# Reshaping a nanobody's interface with a glutaredoxin family protein

The target was a glutaredoxin family protein from Micrococcaceae.

Target sequence: MSDHVHVEVLTKPGCHLCAEALATTEAACAEFGLSYTETNIENDAALLTQFAEEIPVLRINGTVRDFWKFDPARLRRLLAEATGPSAGR

Starting nanobody, numbered sequentially along the chain: QVQLVESGGGLVQAGGSLRLSCAASGYIDNILFMGWYRQAPGKERELVAGIPTDDDNTYYADSVKGRFTISRDNAKNTVYLQMNSLKPEDTAVYYCAAYDTTLERFAYWGQGTQVTVSS

A model of the two together, with the target as the first chain:
């Protein structure tokens, strides 16, 4: 699978939706042979200002693609698009 | 710029229904999500429901699941919130909001529409 796909989940302490979002991301990434990064926004003032009300936030290759609750089928579609030849679609 | 125009709020008895509408106009190509937030007096604004622009997988807050339905009419660039089985605790100002992928935030907000549910 493509190793140039960077999957990131932005989280914050006390975020009650984050555990489910991380579990969904881990499962989907495992299906695609990808890893993901969890980024705690509490330690980055710009990210905290920008995303505090949207967490958890899914970014793929630096672009926000989902937030709050991640639907497993939607996440798989997003990963397929990122790893497939349809980048210009 | 994107403009969001809400309608459909009002006064209703508990158990009743309302349908909110949010029409989007302007340059909407960068909108990833549209959705509804609400804010009751003295409380924090909370997310109620959201729908992505590129599929039908909707999000609902636990407090409204099974009672509220969000939908989207792409031809009209309009999202709807059908609110059924309304309770007094649903009383709030409801805001339509849109997430801009380029600005990476909910950059566009409607003026808010009041929903009041009497017991």
């Amino acid at each position: 699978m493509s190793d140039h796909v960077h999957v990131e989940v932005l989280t914050k302490p006390g975020c009650h939706l984050c555990a489910e979002a991380l579990a969904t991301t881990e499962a989907a990434c495992a299906e695609f042979g990808l890893s993901y990064t969890e980024t705690n926004i509490e330690n980055d003032a710009a990210l905290l200002t920008q995303f505090a009300e949207e967490i958890p936030v899914l970014r793929i290759n630096g672009t926000v693609r989902d937030f709050w609750k991640f639907d497993p089928a939607r996440l798989r579609r997003l990963l397929a698009e990122a790893t497939g030849p349809s980048a210009g679609r | 710029q994107v403009q969001l125009v809400e309608s459909g709020g009002g006064l209703v008895q508990a158990g009743g229904s309302l349908r909110l509408s949010c029409a989007a106009s302007g340059y909407i190509d960068n909108i990833l999500f549209m959705g509804w937030y609400r804010q009751a007096p003295g409380k924090e604004r909370e997310l109620v429901a959201g729908i992505p622009t590129d599929d039908d997988n909707t999000y609902y807050a636990d407090s409204v699941k099974g009672r509220f339905t969000i939908s989207r009419d792409n031809a009209k660039n309009t999202v709807y919130l059908q609110m059924n089985s309304l309770k007094p605790e649903d009383t709030a100002v409801y805001y339509c909001a849109a997430y801009d992928t380029t600005l990476e935030r909910f950059a566009y907000w409607g003026q808010g529409t009041q929903v009041t549910v009497s017991s």

All structures and binding effects described here were predicted by computation, and none was measured.

## The three CDR loops

Trial 1 made D54Q/E104L, removing acidic side chains from the binder's CDR2 and CDR3. The starting design, as the current lead, could not be placed reliably on the target, so its residues had no assignable contacts. The predicted effect was negative. The variant's placement was also uncertain, leaving no structural explanation.

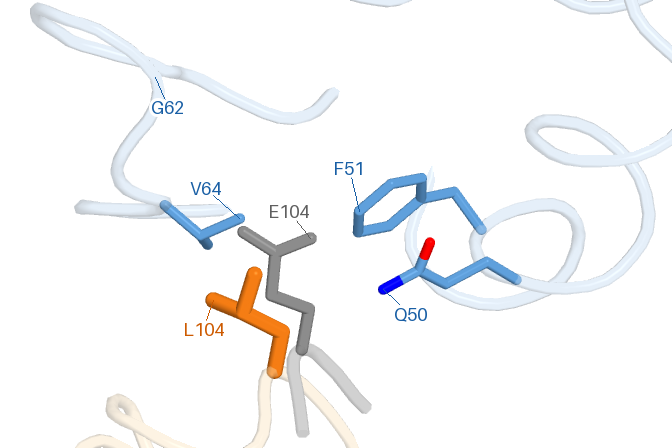
Binder substitution E104L near target Q50, F51, G62 and V64, with the old side chain in gray, the new one in orange and target residues in blue. Each close-up shows one of several predicted models, with close polar atoms joined by dashes; some don't hold up in repeat predictions, and the text doesn't count them.

Trial 2, L32E/F106Y, put a charge in place of a CDR1 leucine and added a hydroxyl to a CDR3 ring. This pair had a negative predicted effect. Both positions became more polar, but without a dependable pose that could not be tied to the result.

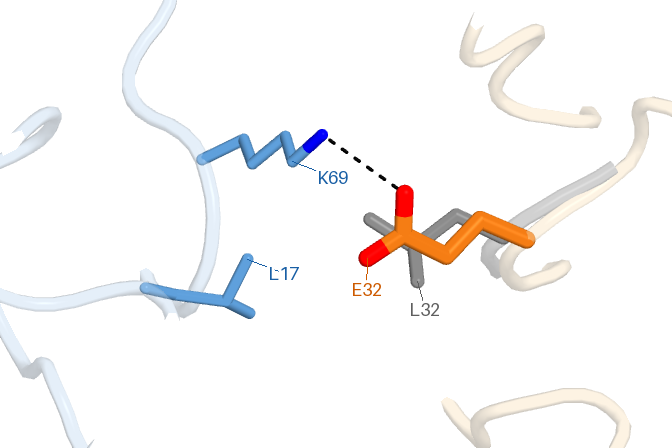
L32E with target L17 and K69, the old binder superimposed on the new pose.

In trial 3, L32D/Y59Q placed a shorter acid in CDR1 and exchanged a CDR2 tyrosine for a flexible amide. The predicted effect was negative, and no clear binding mode emerged to show why.

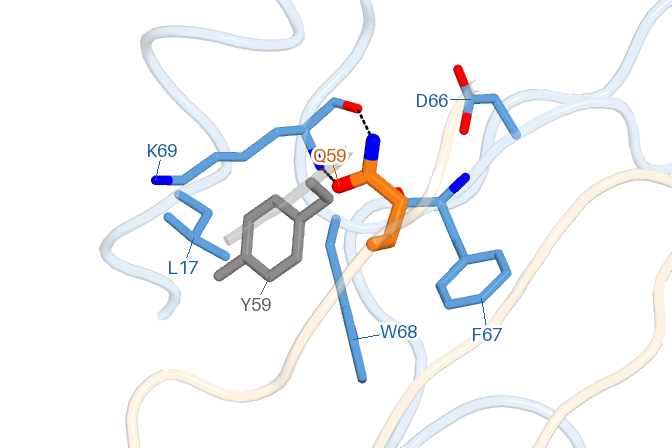
Y59Q with target L17, D66, F67, W68 and K69.

Trial 4 stayed within CDR2, where D55E/Y59L lengthened an acidic side chain and replaced an aromatic one with leucine. The prediction came out negative, with the binder's position still unresolved.

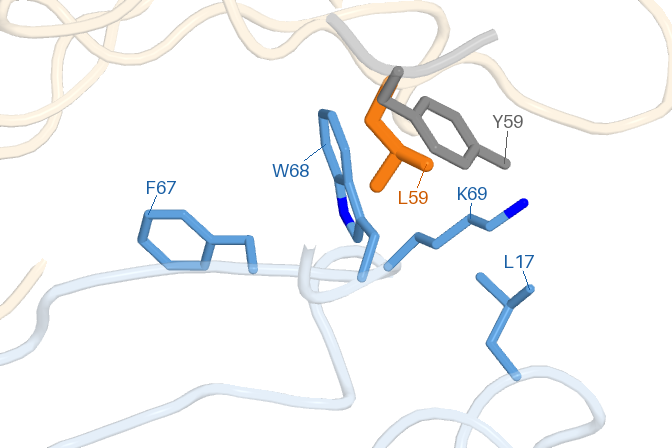
Y59L with target L17, F67, W68 and K69.

Trial 5 used L32E/D54N, in effect moving an acidic group from CDR2 to CDR1. Its predicted effect was negative too, and there were no trustworthy contacts to interpret.

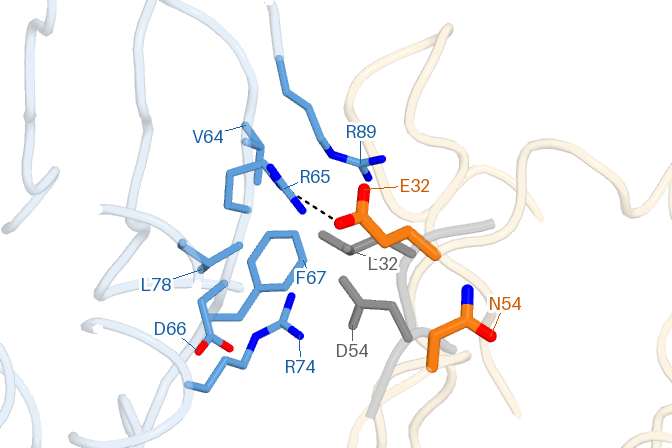
L32E/D54N with target residues including V64, R65, D66, F67 and R74.

## CDR3 and its neighbouring loops

Trial 6 combined F33P/Y99F, trading a CDR1 ring for proline and removing a hydroxyl in CDR3. Neither old residue had known contacts. The predicted effect was negative, so the starting design remained the current lead. Proline restricts the backbone and offers less surface than phenylalanine, but the pose was too uncertain to show whether either mattered.

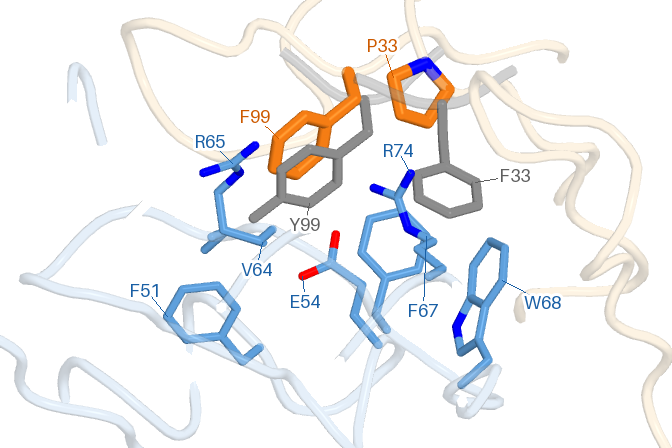
F33P/Y99F with target residues including F51, V64, F67 and W68.

Trial 7 combined N57Y/Y99F, adding a ring in CDR2 while removing the same CDR3 hydroxyl. Again, the old residues had no known contacts. The predicted effect was strongly positive, and this variant became the current lead.

The binder now had a defined pose, with its Y57 against target D71 and its F99 against target V64 and F67. Phenylalanine plausibly suited that nonpolar patch because it had no hydroxyl to bury, while tyrosine offered more packing surface than asparagine. Neither substitution was tested alone, so the gain belonged to the pair. Trial 6 had also shown that Y99F did not guarantee improvement.

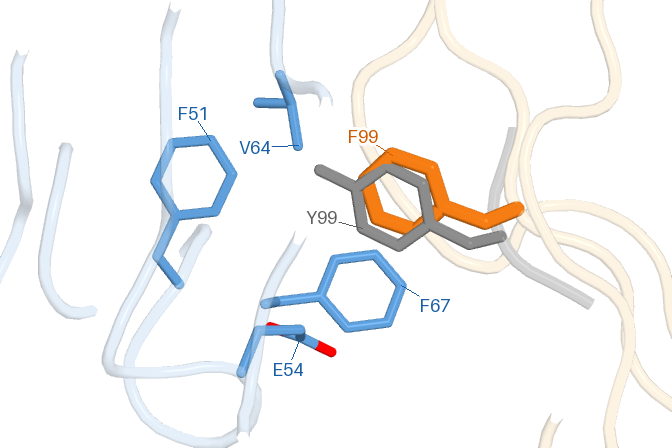
Y99F with target F51, E54, V64 and F67.

Trial 8 introduced D29Y/E104Q. Binder D29, in CDR1, had no lasting contact with the target. Binder E104 formed a salt bridge with target R59, lay against F51 and V64, and made a backbone hydrogen bond to Q50. The predicted effect was negative, and the pair was dropped.

Binder Y29 found no steady partner. Q104 kept the contacts with target Q50 and V64, exchanged F51 for T63 and hydrogen-bonded to the V64 backbone, but lacked the salt bridge. Elsewhere, binder L32 lost target V64 and binder F106 reached target E54. The lost charge pairing and nonpolar packing may have outweighed the gains in this combination.

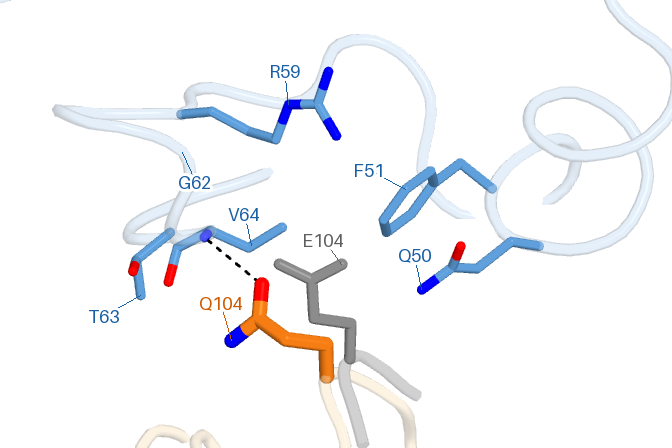
E104Q with target Q50, F51, R59, G62, T63 and V64.

## CDR2 and the target's charged and aromatic surfaces

Trial 9 made D55W/Y57D. Binder D55 had formed salt bridges with target R74 and R77, also resting against R74, and binder Y57 had touched target D71. Together the substitutions had a negative predicted effect.

Binder W55 spread over target D71, A73, R74 and R77 and hydrogen-bonded to D71, while binder Y59 gained contact with target L17. However, the salt bridges from position 55 disappeared, as did the one between binder D54 and target R65. The new D57 also sat near the like-charged target D71. Extra packing probably failed to compensate for the poorer match of charges.

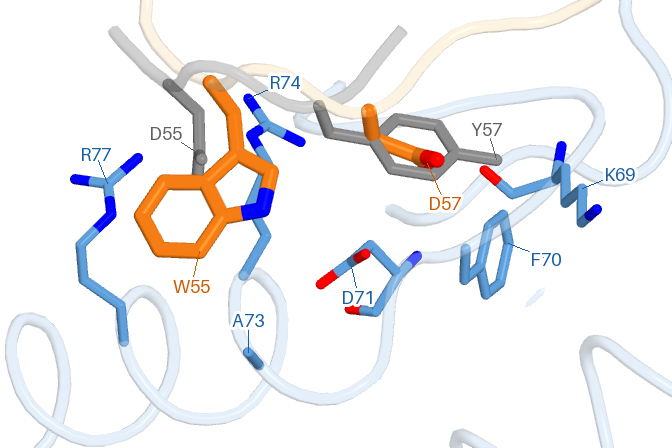
D55W/Y57D with target K69, F70, D71, A73, R74 and R77.

Trial 10, Y59L/F106Y, altered two rings that met target W68. Binder Y59 had also touched target K69, and binder F106 had touched target F67. The predicted effect was strongly negative, and the variant could no longer be placed reliably. Leucine may have been a poor replacement for a flat ring, or the added hydroxyl may have been costly to bury against aromatic residues.

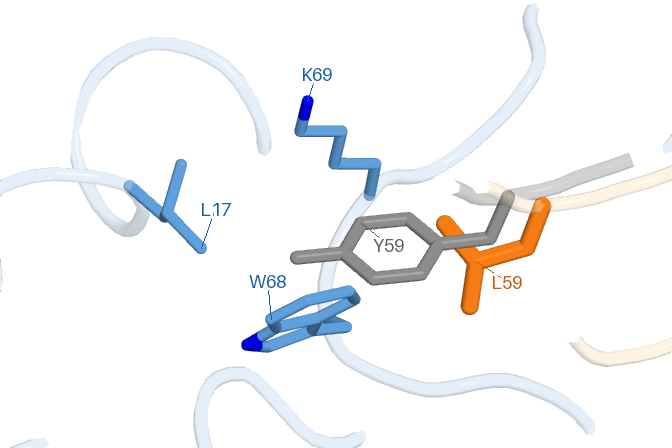
Y59L with target L17, W68 and K69.

In trial 11, Y59I/E104H replaced the binder tyrosine lying against target W68 and K69 and the glutamate contacting target Q50, F51, R59 and V64. A large negative predicted effect followed, with no dependable pose. Branched isoleucine could not reproduce a ring's face, and histidine could not pair its charge with arginine. Either might have contributed.

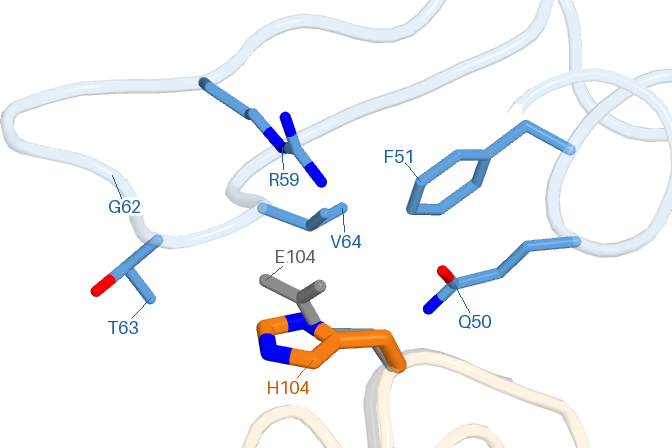
E104H with target residues including Q50, F51, R59 and V64, the variant superimposed on the earlier design's pose.

Trial 12 tested D54Q/Y57W. Binder D54 had made salt bridges with target R65, R74 and R77, plus a backbone hydrogen bond to R77, while binder Y57 had rested on target D71. The prediction was sharply negative, and the binding mode became uncertain. Neutralizing an acid among arginines was a plausible cause, although the bulkier tryptophan might also have fitted poorly.

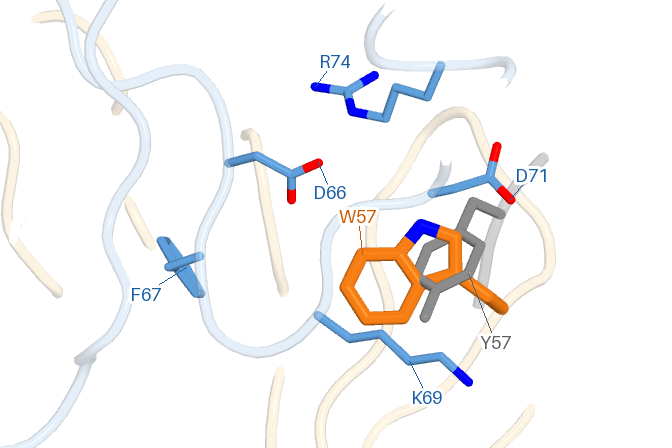
Y57W with target D66, F67, K69, D71 and R74.

Trial 13 made F33L/Y57E, where binder F33 had leaned on target F67 and binder Y57 on target D71. Here the predicted effect was negative by a wide margin, and no new contacts could be assigned. Leucine may have weakened the aromatic packing, and glutamate may have been repelled by target D71, as suspected for aspartate in trial 9. The current lead still carried only N57Y/Y99F.

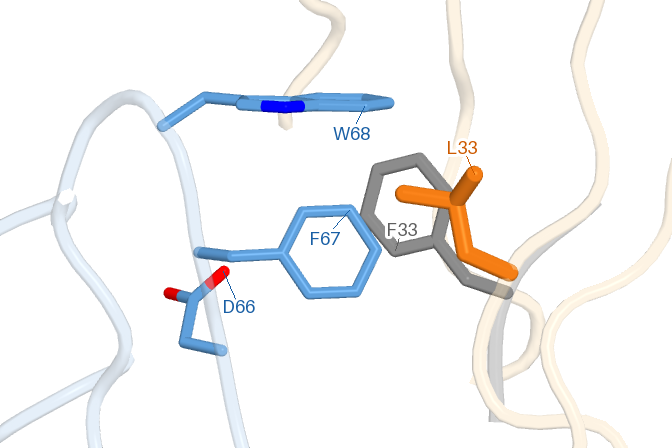
F33L with target D66, F67 and W68.

## Loop positions in and around the contact surface

Trial 14 introduced P52F/E104Q. Binder P52, in CDR2, had touched only target R74. Binder E104 had held its salt bridge to target R59 and its contacts with Q50, F51 and V64. The pair had a large positive predicted effect and was carried into the current lead.

Binder F52 reached target D66 and F67 as well as R74. Q104 gave up the salt bridge but kept the backbone hydrogen bond to target Q50 and the packing against F51 and V64. Binder Y57 gained contact with target R74, and binder F106 with target E54, while binder D55 stopped packing against R74.

The new ring may have joined the aromatic and charged patches into a more continuous interface. Because E104Q had also appeared in the unfavorable pair of trial 8, it may have been tolerated here without being helpful, but no variant separated the two substitutions.

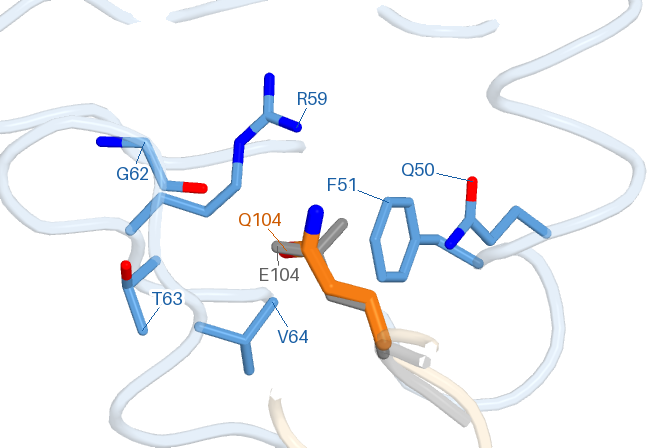
E104Q with target Q50, F51, R59, G62, T63 and V64.

Trial 15, D29Y/D56G, removed two binder acids that had no persistent target contacts. The predicted effect was roughly neutral, and the current lead was retained. Neither new residue engaged the target steadily, which probably explained the lack of change. Contacts did appear elsewhere, without evident benefit: binder R45 formed a salt bridge with target E53, binder D55 lay against target R74, and binder Q104 hydrogen-bonded to the backbone of target G62.

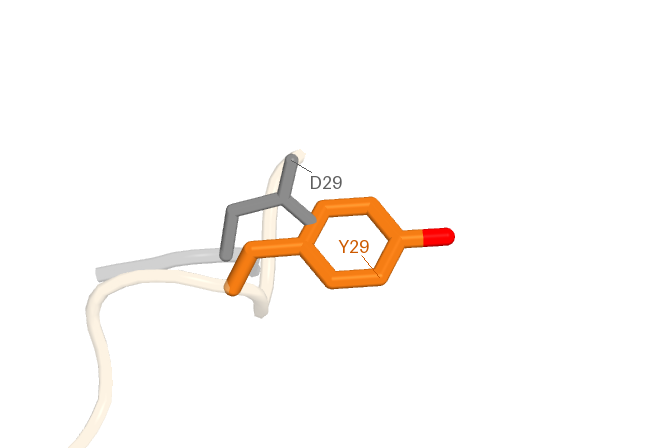
D29Y, with no target residue near enough to be drawn.

Trial 16 tested F52D/Y57W. Binder F52 had covered target D66, F67 and R74, and binder Y57 had touched target D71 and R74. The predicted effect proved strongly negative, and the variant had no reliable placement. Aspartate removed a broad packing surface and may have brought like charge close to target D66. Tryptophan at position 57 had now featured in two large setbacks, though each time alongside another plausible cause.

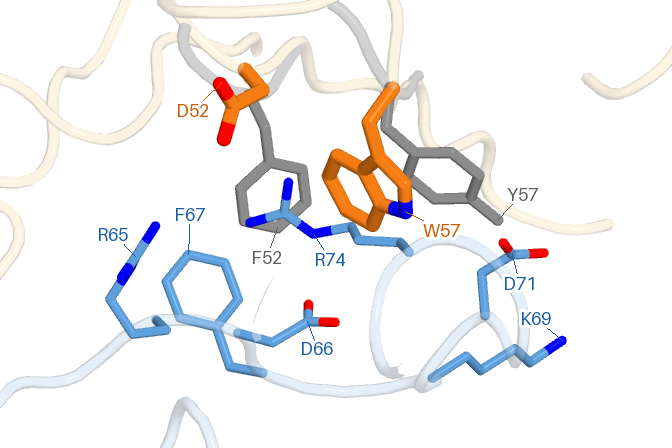
F52D/Y57W with target R65, D66, F67, K69, D71 and R74, the variant superimposed on the earlier design's pose.

## The whole interface

The best design came from trial 14 and carried P52F/N57Y/Y99F/E104Q. Relative to the start, the predicted effect was strongly positive, and the interface was modelled with confidence.

Final sequence: QVQLVESGGGLVQAGGSLRLSCAASGYIDNILFMGWYRQAPGKERELVAGIFTDDDYTYYADSVKGRFTISRDNAKNTVYLQMNSLKPEDTAVYYCAAFDTTLQRFAYWGQGTQVTVSS

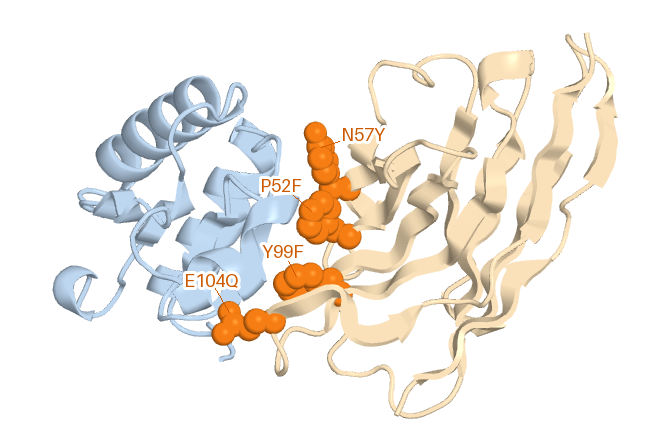
The final complex, with the target in pale blue, the binder in pale orange and the side chains of P52F/N57Y/Y99F/E104Q as orange spheres.

The predictions favored a binder that covered the target's V64, F67 and W68 with aromatic and other nonpolar side chains. Binder F33, F52, F99 and F106 converged on target F67. Binder F33, Y59, F106 and framework L47 met target W68, while binder L32, F99 and Q104 lay against target V64.

Beside this core, they favored acids at binder positions 54 and 55, with D54 pairing with target R65 and R74, and D55 with target R74 and R77. Tyrosine at binder position 57 supplied an uncharged ring against target D71 and R74. Binder L103 and Q104 held target Q50 through backbone hydrogen bonds, and a salt bridge to target R59 was dispensable in the final combination. Framework D62 paired with target K69, although binder K65 brought a like charge nearby.

Since every trial changed two residues, the cautions remained inferences. The predictions disfavored combinations that removed the rings at binder positions 33, 52 or 59, neutralized D54 or D55, put an acid at 32 or 57, enlarged Y57 to tryptophan, or added a hydroxyl to F106. Overall, they favored broad aromatic packing around target F67 and W68, with the binder's acids facing the target's arginines and kept away from its aspartates.